User: A tyrosine on one of my target's helices lies against phenylalanine and methionine side chains of a designed minibinder. The target is a maleylpyruvate isomerase family mycothiol-dependent enzyme from Actinomycetota, possibly just one domain of it.

Target sequence: MEAITQALREQHDELDAILAGLDGAGWAEPVPDCPGWSVTDVVLHLAQTDELVVSSLDAGFPAAAEKMLPGAIGETVDHTVDRLVEHERGASGPEVHARWRAASSAVRDVFAASDARRPMPWVVRDLPARTMATTRLSECWIHTHDVAAAAGVALVPGDRLRHIARLAVRTVPYAFARAGLAAPAGPVAAHLTAPDGGTWRIGDDGAATVVTGPAVEFCLIAARRLDPAASAVTATGPDADDVLRLVRTYA

Starting binder: MTLEEFIKKVDGMGDDEFYEELLKFAIDLAKNPEKYENVDFIFKYLFLDMVDYDFYKYEDEDDE

A model of the two together, with the target as the first chain:
């Protein structure tokens, strides 16, 4: 837990620094990769989802989700992510920034107090704290890219990207299912060039399908912020084309 | 099937049976989105359950 909690703090600090530099126009800036959302809406979404993780510990997921959006469970009302943001839209950028700071700090405190296997309430089953922390890191990383792009801020990738690269490899079965496909024919691995020029080897050494290339680009492909055809990332093996087309670190 | 109905269906299942049913549910959502309400909402929260299956299955120290 210590490594992932430190990575999450670093990711939160990076986003916080960008948000602290925004003016009103910056907060209102549209986010192209989140159609219909402003920077304020992206940060509100991050706050809402961190709050849901924490409140689910006290009340369980059904009660926490119902409190955040009445009718989220057991109703026929549209409960998409857009509906959650739309329901609470109206607060200023600075107000949403303060809300996100509080929510992100609360979720970090929970993970810092948890061993890796602590069962945390979620939608269908309890999840290990390590899984929750890794996916919170990934979601914040994706949206930090979205906010940085809208703000015209360059990002410097670092070692914490390793956690997101591992998540991307681990999400391949979900990515196939999300496209309506059966699981890959065999294991998938990635041999990635790290931001410092080293090599990250992720997954089984004997994997039939292997992704290679810059780690930053693989993670952006998985976030659907980079087209594989525009990247230096390649893959070999029976599922190579489907992996690059489908890999995703978000729902 | 609703998300609530799916949760009831898989309650008490062992890990392998649960993830098999979860995979089937996700594929059906993807192929038949008109059968369901709030498909994007359901996928948002199924993502973590699917990711957790792979973490559980490949619990080793390759980068941790």
């Amino acid at each position: 837990m210590e490594a992932i909690t430190q990575a999450l703090r670093e990711q939160h600090d990076e986003l916080d620094a960008i948000l602290a530099g925004l003016d009103g126009a910056g907060w209102a800036e549209p986010v192209p990769d989140c159609p219909g959302w402003s920077v304020t809406d992206v940060v509100l979404h991050l706050a809402q989802t961190d709050e849901l993780v924490v409140s689910s510990l006290d009340a369980g997921f059904p009660a926490a989700a119902e409190k955040m959006l009445p009718g989220a469970i057991g109703e026929t009302v549209d409960h998409t992510v857009d509906r959650l943001v739309e329901h609470e839209r109206g607060a200023s950028g600075p107000e949403v920034h303060a809300r996100w700071r509080a929510a992100s700090s609360a979720v970090r405190d929970v993970f810092a107090a948890s061993d890796a296997r602590r069962p945390m309430p979620w939608v269908v089953r309890d999840l290990p704290a390590r899984t929750m922390a890794t996916t919170r890191l990934s979601e914040c990383w994706i949206h930090t890219h979205d906010v940085a792009a809208a703000a015209g801020v360059a990002l410097v990738p670092g070692d914490r990207l390793r956690h997101i690269a591992r998540l991307a490899v681990r999400t391949v079965p979900y990515a196939f299912a999300r496209a309506g496909l059966a699981a890959p024919a065999g294991p998938v691995a990635a041999h990635l060039t790290a931001p410092d020029g080293g090599t990250w080897r992720i997954g089984d050494d004997g994997a039939a399908t292997v992704v290679t290339g810059p780690a930053v680009e693989f993670c952006l492909i998985a976030a659907r912020r980079l087209d594989p055809a525009a990247s230096a990332v390649t893959a070999t093996g029976p599922d190579a084309d489907d992996v690059l087309r489908l890999v995703r670190t978000y729902a | 099937m609703t998300l609530e109905e799916f949760i009831k269906k898989v309650d008490g299942m062992g890990d392998d049976e649960f993830y098999e049913e979860l995979l089937k549910f996700a594929i059906d959502l993807a192929k038949n989105p008109e059968k369901y309400e709030n498909v994007d909402f359901i996928f948002k929260y199924l993502f973590l359950d699917m990711v957790d299956y792979d973490f559980y299955k490949y619990e080793d120290e390759d980068d941790e």

How do the two fit together?

Reply: Every structure and binding outcome here is computed, not measured. That tyrosine is the target's Y174, contacted by binder residues F43, F47 and M50. They belong to the binder's third helix, which runs across the site toward target residues T131 and R170. The first helix lies against the target's V123 and V124, and the second reaches R125 and the stretch from A177 to L181.

User: With this binder as the parent sequence, what does L46Y/F55S do?

Reply: Computed binding drops sharply, and the mutant has no reliable placement on the target. Both positions are on the third helix. In the parent, L46 only grazes the target's V124, while F55 rests against its T131, T134 and R170. Serine may be too small to cover that surface, or tyrosine too bulky at 46, but the pair cannot tell us which matters.

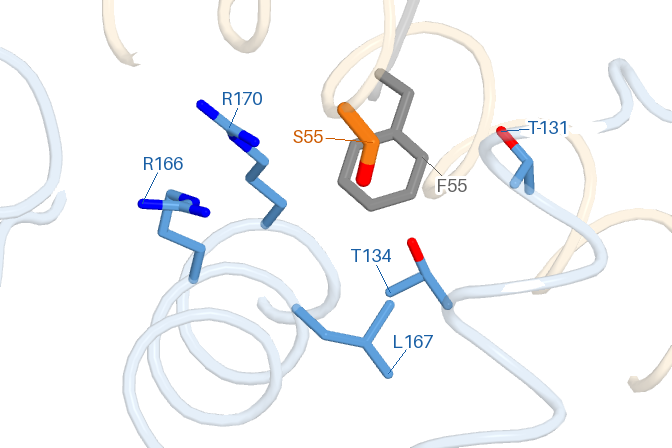
The binder's F55S mutation near target residues T131, T134 and R170, with the old side chain in gray, the new one in orange and the target's residues in blue. Dashes in these pictures mark polar contacts in a single prediction; only those that persist from model to model count as bonds in the text.

User: And F47L?

Reply: It ranks about level with the parent, which stays. The binder's F47 sits between the target's T171 and Y174 on one side and its last residues, T249, Y250 and A251, on the other. Leucine keeps T171 and Y174 but no longer reaches the tail. New contacts elsewhere may compensate: the binder's M50 meets target P173, and its M13 backbone hydrogen-bonds to target R125.

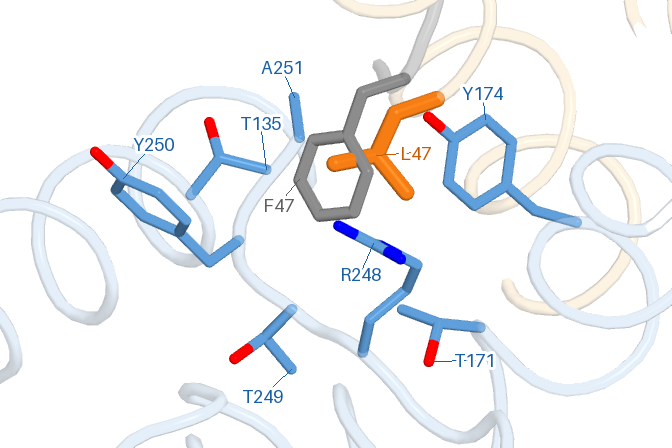
F47L on the binder, with target residues T171, Y174 and T249 to A251.

User: What about D52Y, further along that helix?

Reply: Computed binding hardly moves, so the parent is kept. The binder's D52 lies against the target's L127, P128 and T131 and hydrogen-bonds to T131. Tyrosine gives this up and merely brushes L127. Meanwhile the binder's D49 finds the backbone of target V124, and its D63 pairs with target R130, which may offset the loss.

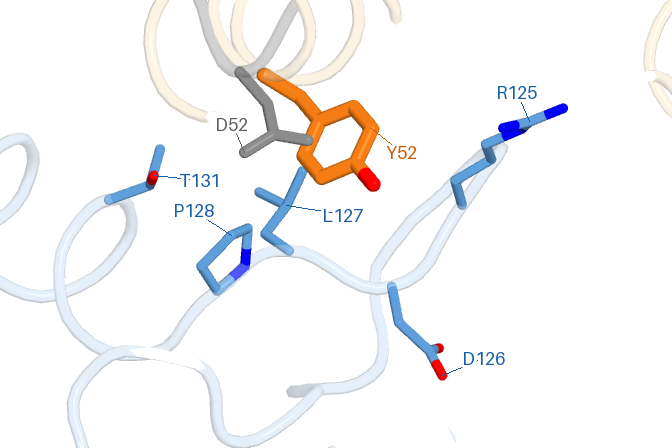
D52Y on the binder, beside the target's L127, P128 and T131.

User: How does I7V/D52L fare?

Reply: The pair is predicted to leave binding essentially unchanged and is not carried forward. On the first helix, the shorter valine keeps the target's V124 but loses V123. Leucine at 52 contacts the target's L127 and P128 but cannot hydrogen-bond to T131. Two replacements now suggest that this bond is dispensable, although the salt bridge from binder D63 to target R130 appears in both.

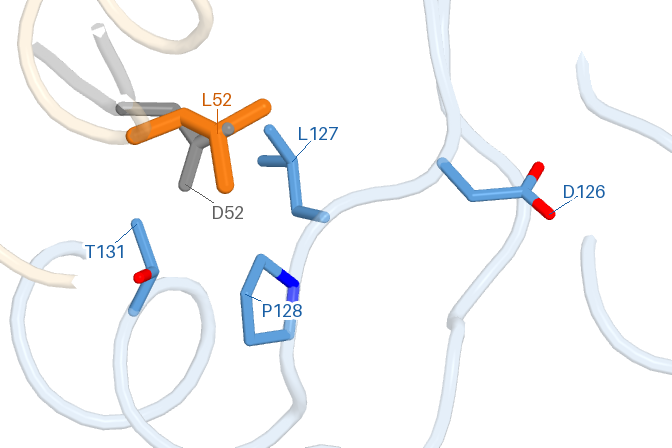
The binder's D52L mutation among target residues D126, L127, P128 and T131.

User: What happens with M50L?

Reply: The ranking stays about the same, as does the parent sequence. Leucine rests on the target's Y174 just as methionine does, so either hydrophobic side chain seems able to cover that part of the ring.

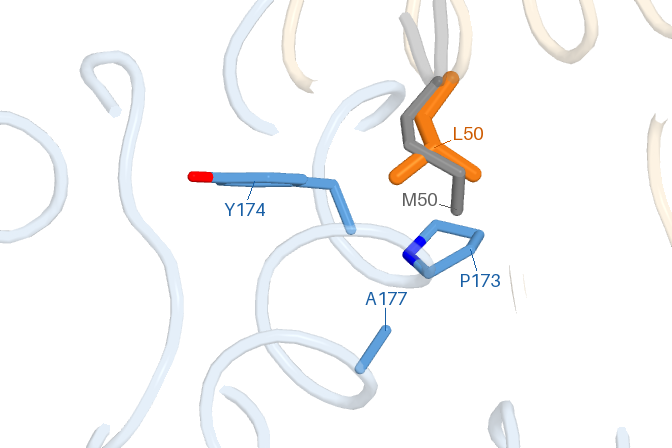
M50L on the binder, next to the target's P173, Y174 and A177.

User: And K44Q/F47Y?

Reply: This mutant is predicted to stabilize the complex, and it becomes the parent sequence. Y47 keeps the phenylalanine's contacts with the target's T171, Y174 and tail, and adds hydrogen bonds to the backbone of T249 and Y250. A hydroxyl on the ring suits a spot where nonpolar surface meets available backbone groups. Q44 stays on target A251 and trades V81 for V77. The new hydrogen bonds are a plausible reason for the gain, but either mutation could contribute.

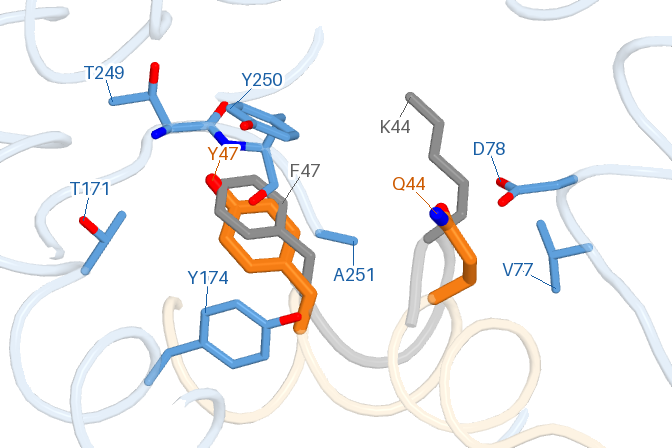
The binder's F47Y and K44Q mutations, with target residues V77, T171, Y174 and T249 to A251.

User: From that parent, what does F18N/Y47K do?

Reply: It ranks worse and is set aside. On the second helix, F18 lies against the target's V124 and R125, whereas asparagine makes no lasting contact. K47 still reaches target Y174 and hydrogen-bonds to the T249 backbone, but loses T171, Y250 and A251. The binder also shifts, and its D15 loses a salt bridge to target R125. Removing either ring could be responsible.

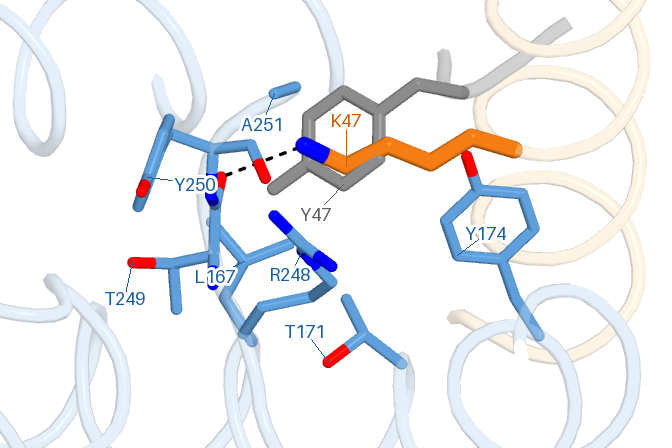
Y47K on the binder, with the target's T171, Y174 and T249 to A251.

User: How about I27S/L46W?

Reply: Computed binding goes down, so the parent stands. I27, on the second helix, covers the target's A177 and L181, and the small, polar serine loses touch with them. W46 contacts target Y174, where leucine only grazes V124. The binder settles differently, bringing its Y19 onto target P173 and A183 and taking its I7 off V124. A large aromatic at 46 has now appeared in two poorer mutants, though never alone.

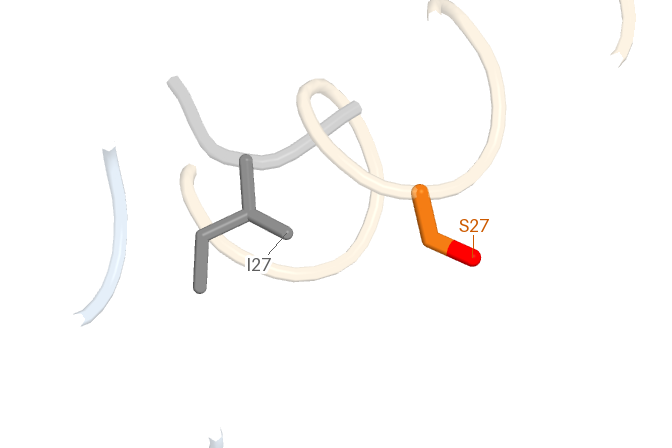
The binder's I27S mutation, with the old binder laid onto the new pose and no target residue close enough to be drawn.

User: What does L48S do by itself?

Reply: Its predicted effect on binding is negligible, and the parent is retained. The binder's L48 nestles against the target's W122, L127 and T135, while serine touches R125 instead. Losing such hydrophobic packing would usually be costly. Other contacts rearrange, with binder F41 reaching target V124 and binder D40 hydrogen-bonding to the V77 backbone, but they do not clearly explain the tolerance.

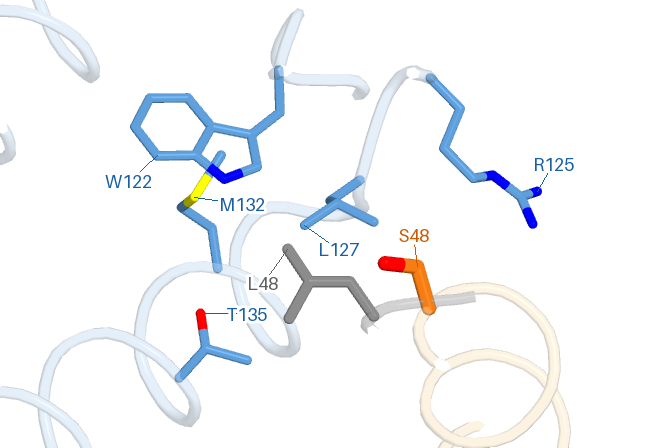
L48S on the binder, near target residues W122, R125, L127 and T135.

User: And Y47A?

Reply: It is predicted to diminish binding and is not kept. Alanine touches only the target's Y174, giving up T171, the packing against the tail and the backbone hydrogen bonds. The salt bridge from binder D40 to target R178 also disappears. This single mutation shows that tyrosine is favored over a small side chain here, probably because it spans the gap between the target's helix and tail.

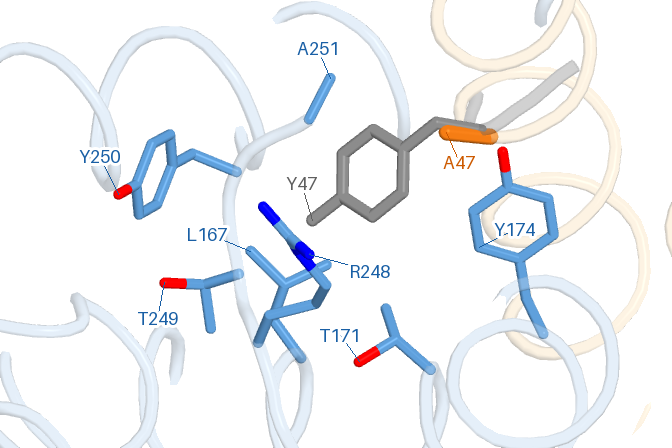
Y47A on the binder, with the target's T171, Y174 and T249 to A251.

User: What comes of F55Y?

Reply: Computed binding goes up, and this mutant takes over as the parent sequence. In the previous parent, F55 contacts the target's T131, T134, L167 and R170. Tyrosine keeps T134 and L167 and reaches R166, which also gains a salt bridge with the binder's D62. A ring with a polar tip may suit this arginine-rich edge, but no hydrogen bond from the hydroxyl appears, so the cause is uncertain.

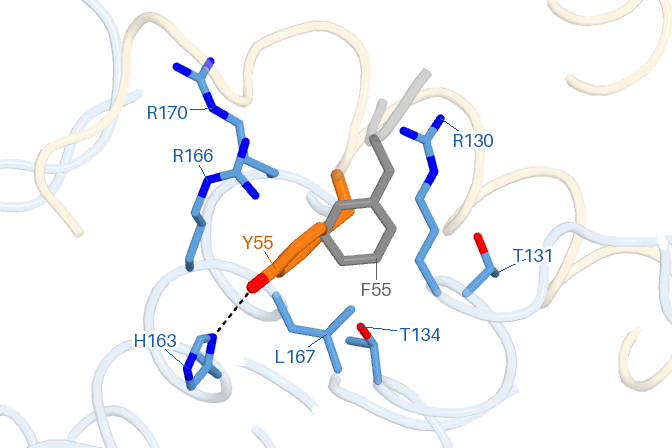
The binder's F55Y mutation among target residues T131, T134, R166, L167 and R170.

User: What about Q44V?

Reply: It is predicted to destabilize the complex severely, leaving no dependable pose, so Q44 stays. The binder's glutamine sits against the target's V77 and A251. Both it and the original lysine are long, flexible and polar at the tip. Valine is short, branched near the backbone and less comfortable in a helix, any of which might spoil the fit.

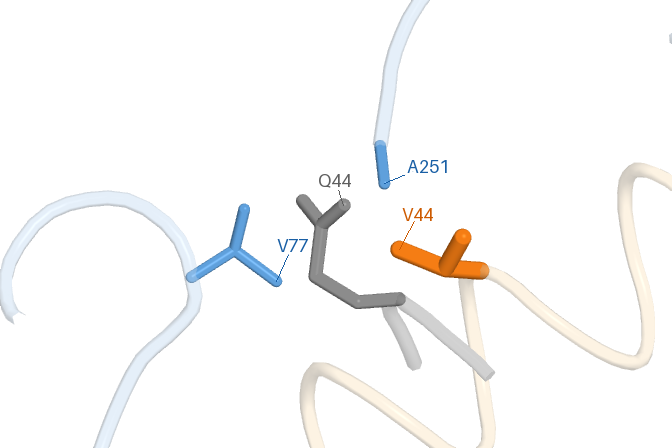
Q44V on the binder, beside the target's V77 and A251.

User: And F41N, a turn earlier on the helix?

Reply: This mutant ranks far worse, with no trustworthy position on the target, and is discarded. In the parent, the binder's F41 lies against target residues I73, T76, V77 and T80. The smaller, polar asparagine probably cannot replace that broad nonpolar face, which suggests that the ring anchors this end of the helix.

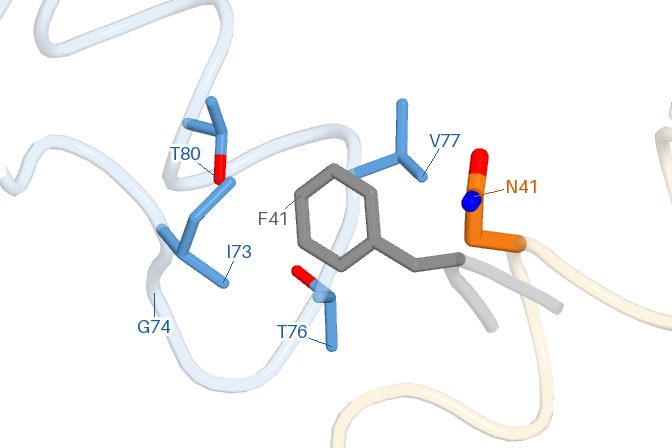
The binder's F41N mutation, with the mutant laid onto the earlier design's pose near target residues I73, T76, V77 and T80.

User: How does D54Y turn out?

Reply: It is predicted to boost binding and joins the parent sequence. The binder's D54 contacts the target's R170 and T171, with no salt bridge despite its charge. Y54 contacts only R170. An aromatic ring can lie along an arginine side chain and cover more of it, which may be the advantage, though the contacts alone do not account for the gain.

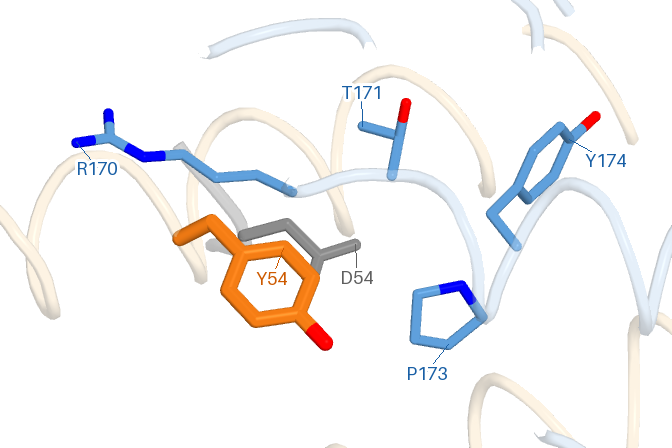
D54Y on the binder, with target residues R170, T171, P173 and Y174.

User: What does Q44A/Y47F do?

Reply: The pair ranks worse, so the parent is unchanged. Q44 now contacts the target's V77, V124 and A251, whereas alanine only skims V77, W122 and A251. F47 stays against target Y174 and the tail but loses T171 and the backbone hydrogen bonds. This fits a role for both the long side chain at 44 and the hydroxyl at 47, without separating them.

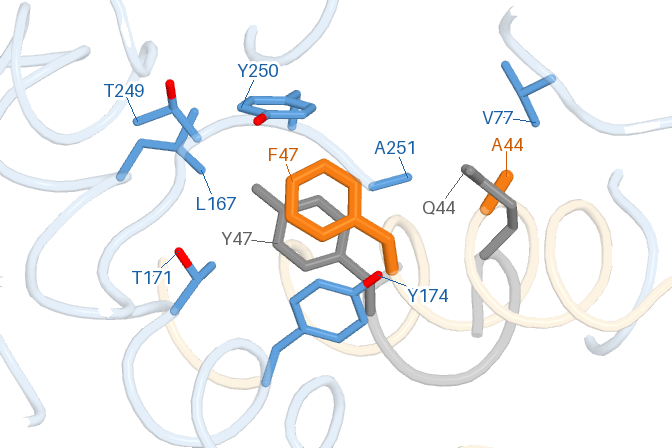
The binder's Y47F and Q44A mutations, with the target's V77, T171, Y174 and T249 to A251.

User: And I27K/Y55F?

Reply: Computed binding holds roughly steady, and the parent is kept. K27 contacts the target's A177, G180 and L181 as isoleucine does, presumably through its hydrocarbon stem. F55 keeps the contacts that Y55 makes in this parent, target R130 and T131, and adds T134. The binder's Y54 also gains a hydrogen bond to the backbone of target R170. The hydroxyl at 55 may matter less in this setting, or the other changes may mask its loss.

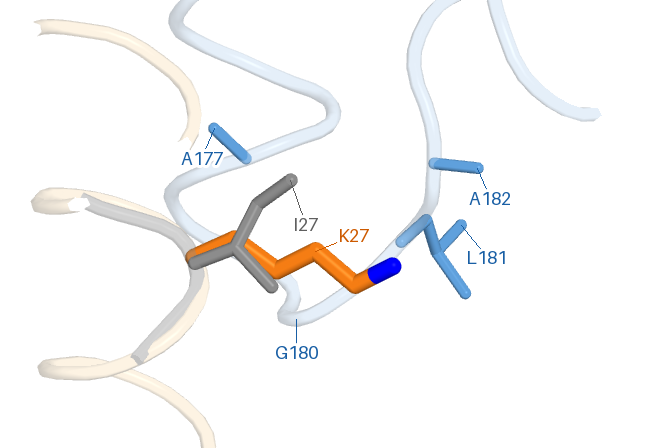
I27K on the binder, next to target residues A177, G180, L181 and A182.

User: Which design comes out best overall?

Reply: The one carrying K44Q/F47Y/D54Y/F55Y. It ranks far better than the starting binder, and its interface is predicted with confidence.

Final binder: MTLEEFIKKVDGMGDDEFYEELLKFAIDLAKNPEKYENVDFIFQYLYLDMVDYYYYKYEDEDDE

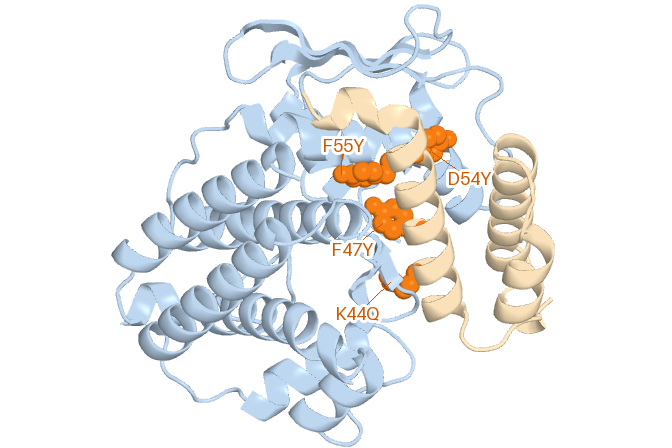
The whole final complex, with the target in pale blue, the binder in pale orange and the side chains that differ from the start as orange spheres.

User: So what does this target want from a binder?

Reply: The predictions favor a helix that presents aromatic rings along the site. On the binder, they favor phenylalanine at 41 against the target loop around T76 and V77, and a long side chain such as glutamine at 44, by target V77 and A251. At 47 they favor tyrosine, which packs on the target's Y174 and hydrogen-bonds to its tail. Further along, tyrosine at 54 lies on target R170, and an aromatic at 55, preferably tyrosine, lies near T131.

Beyond those rings, the binder's E59, E61, D62 and E64 form modelled salt bridges with target arginines R117, R166 and R170, though no mutant tests them. Binder positions 48, 50 and 52 tolerate the replacements tried, and 27 appears to accept either isoleucine or lysine.

The clearest things to avoid are asparagine at 41, valine at 44 and alanine at 47. The predictions also caution against large aromatics at 46, serine at 27 or 55, asparagine at 18, alanine at 44 and lysine at 47, though each of those appears only alongside another mutation.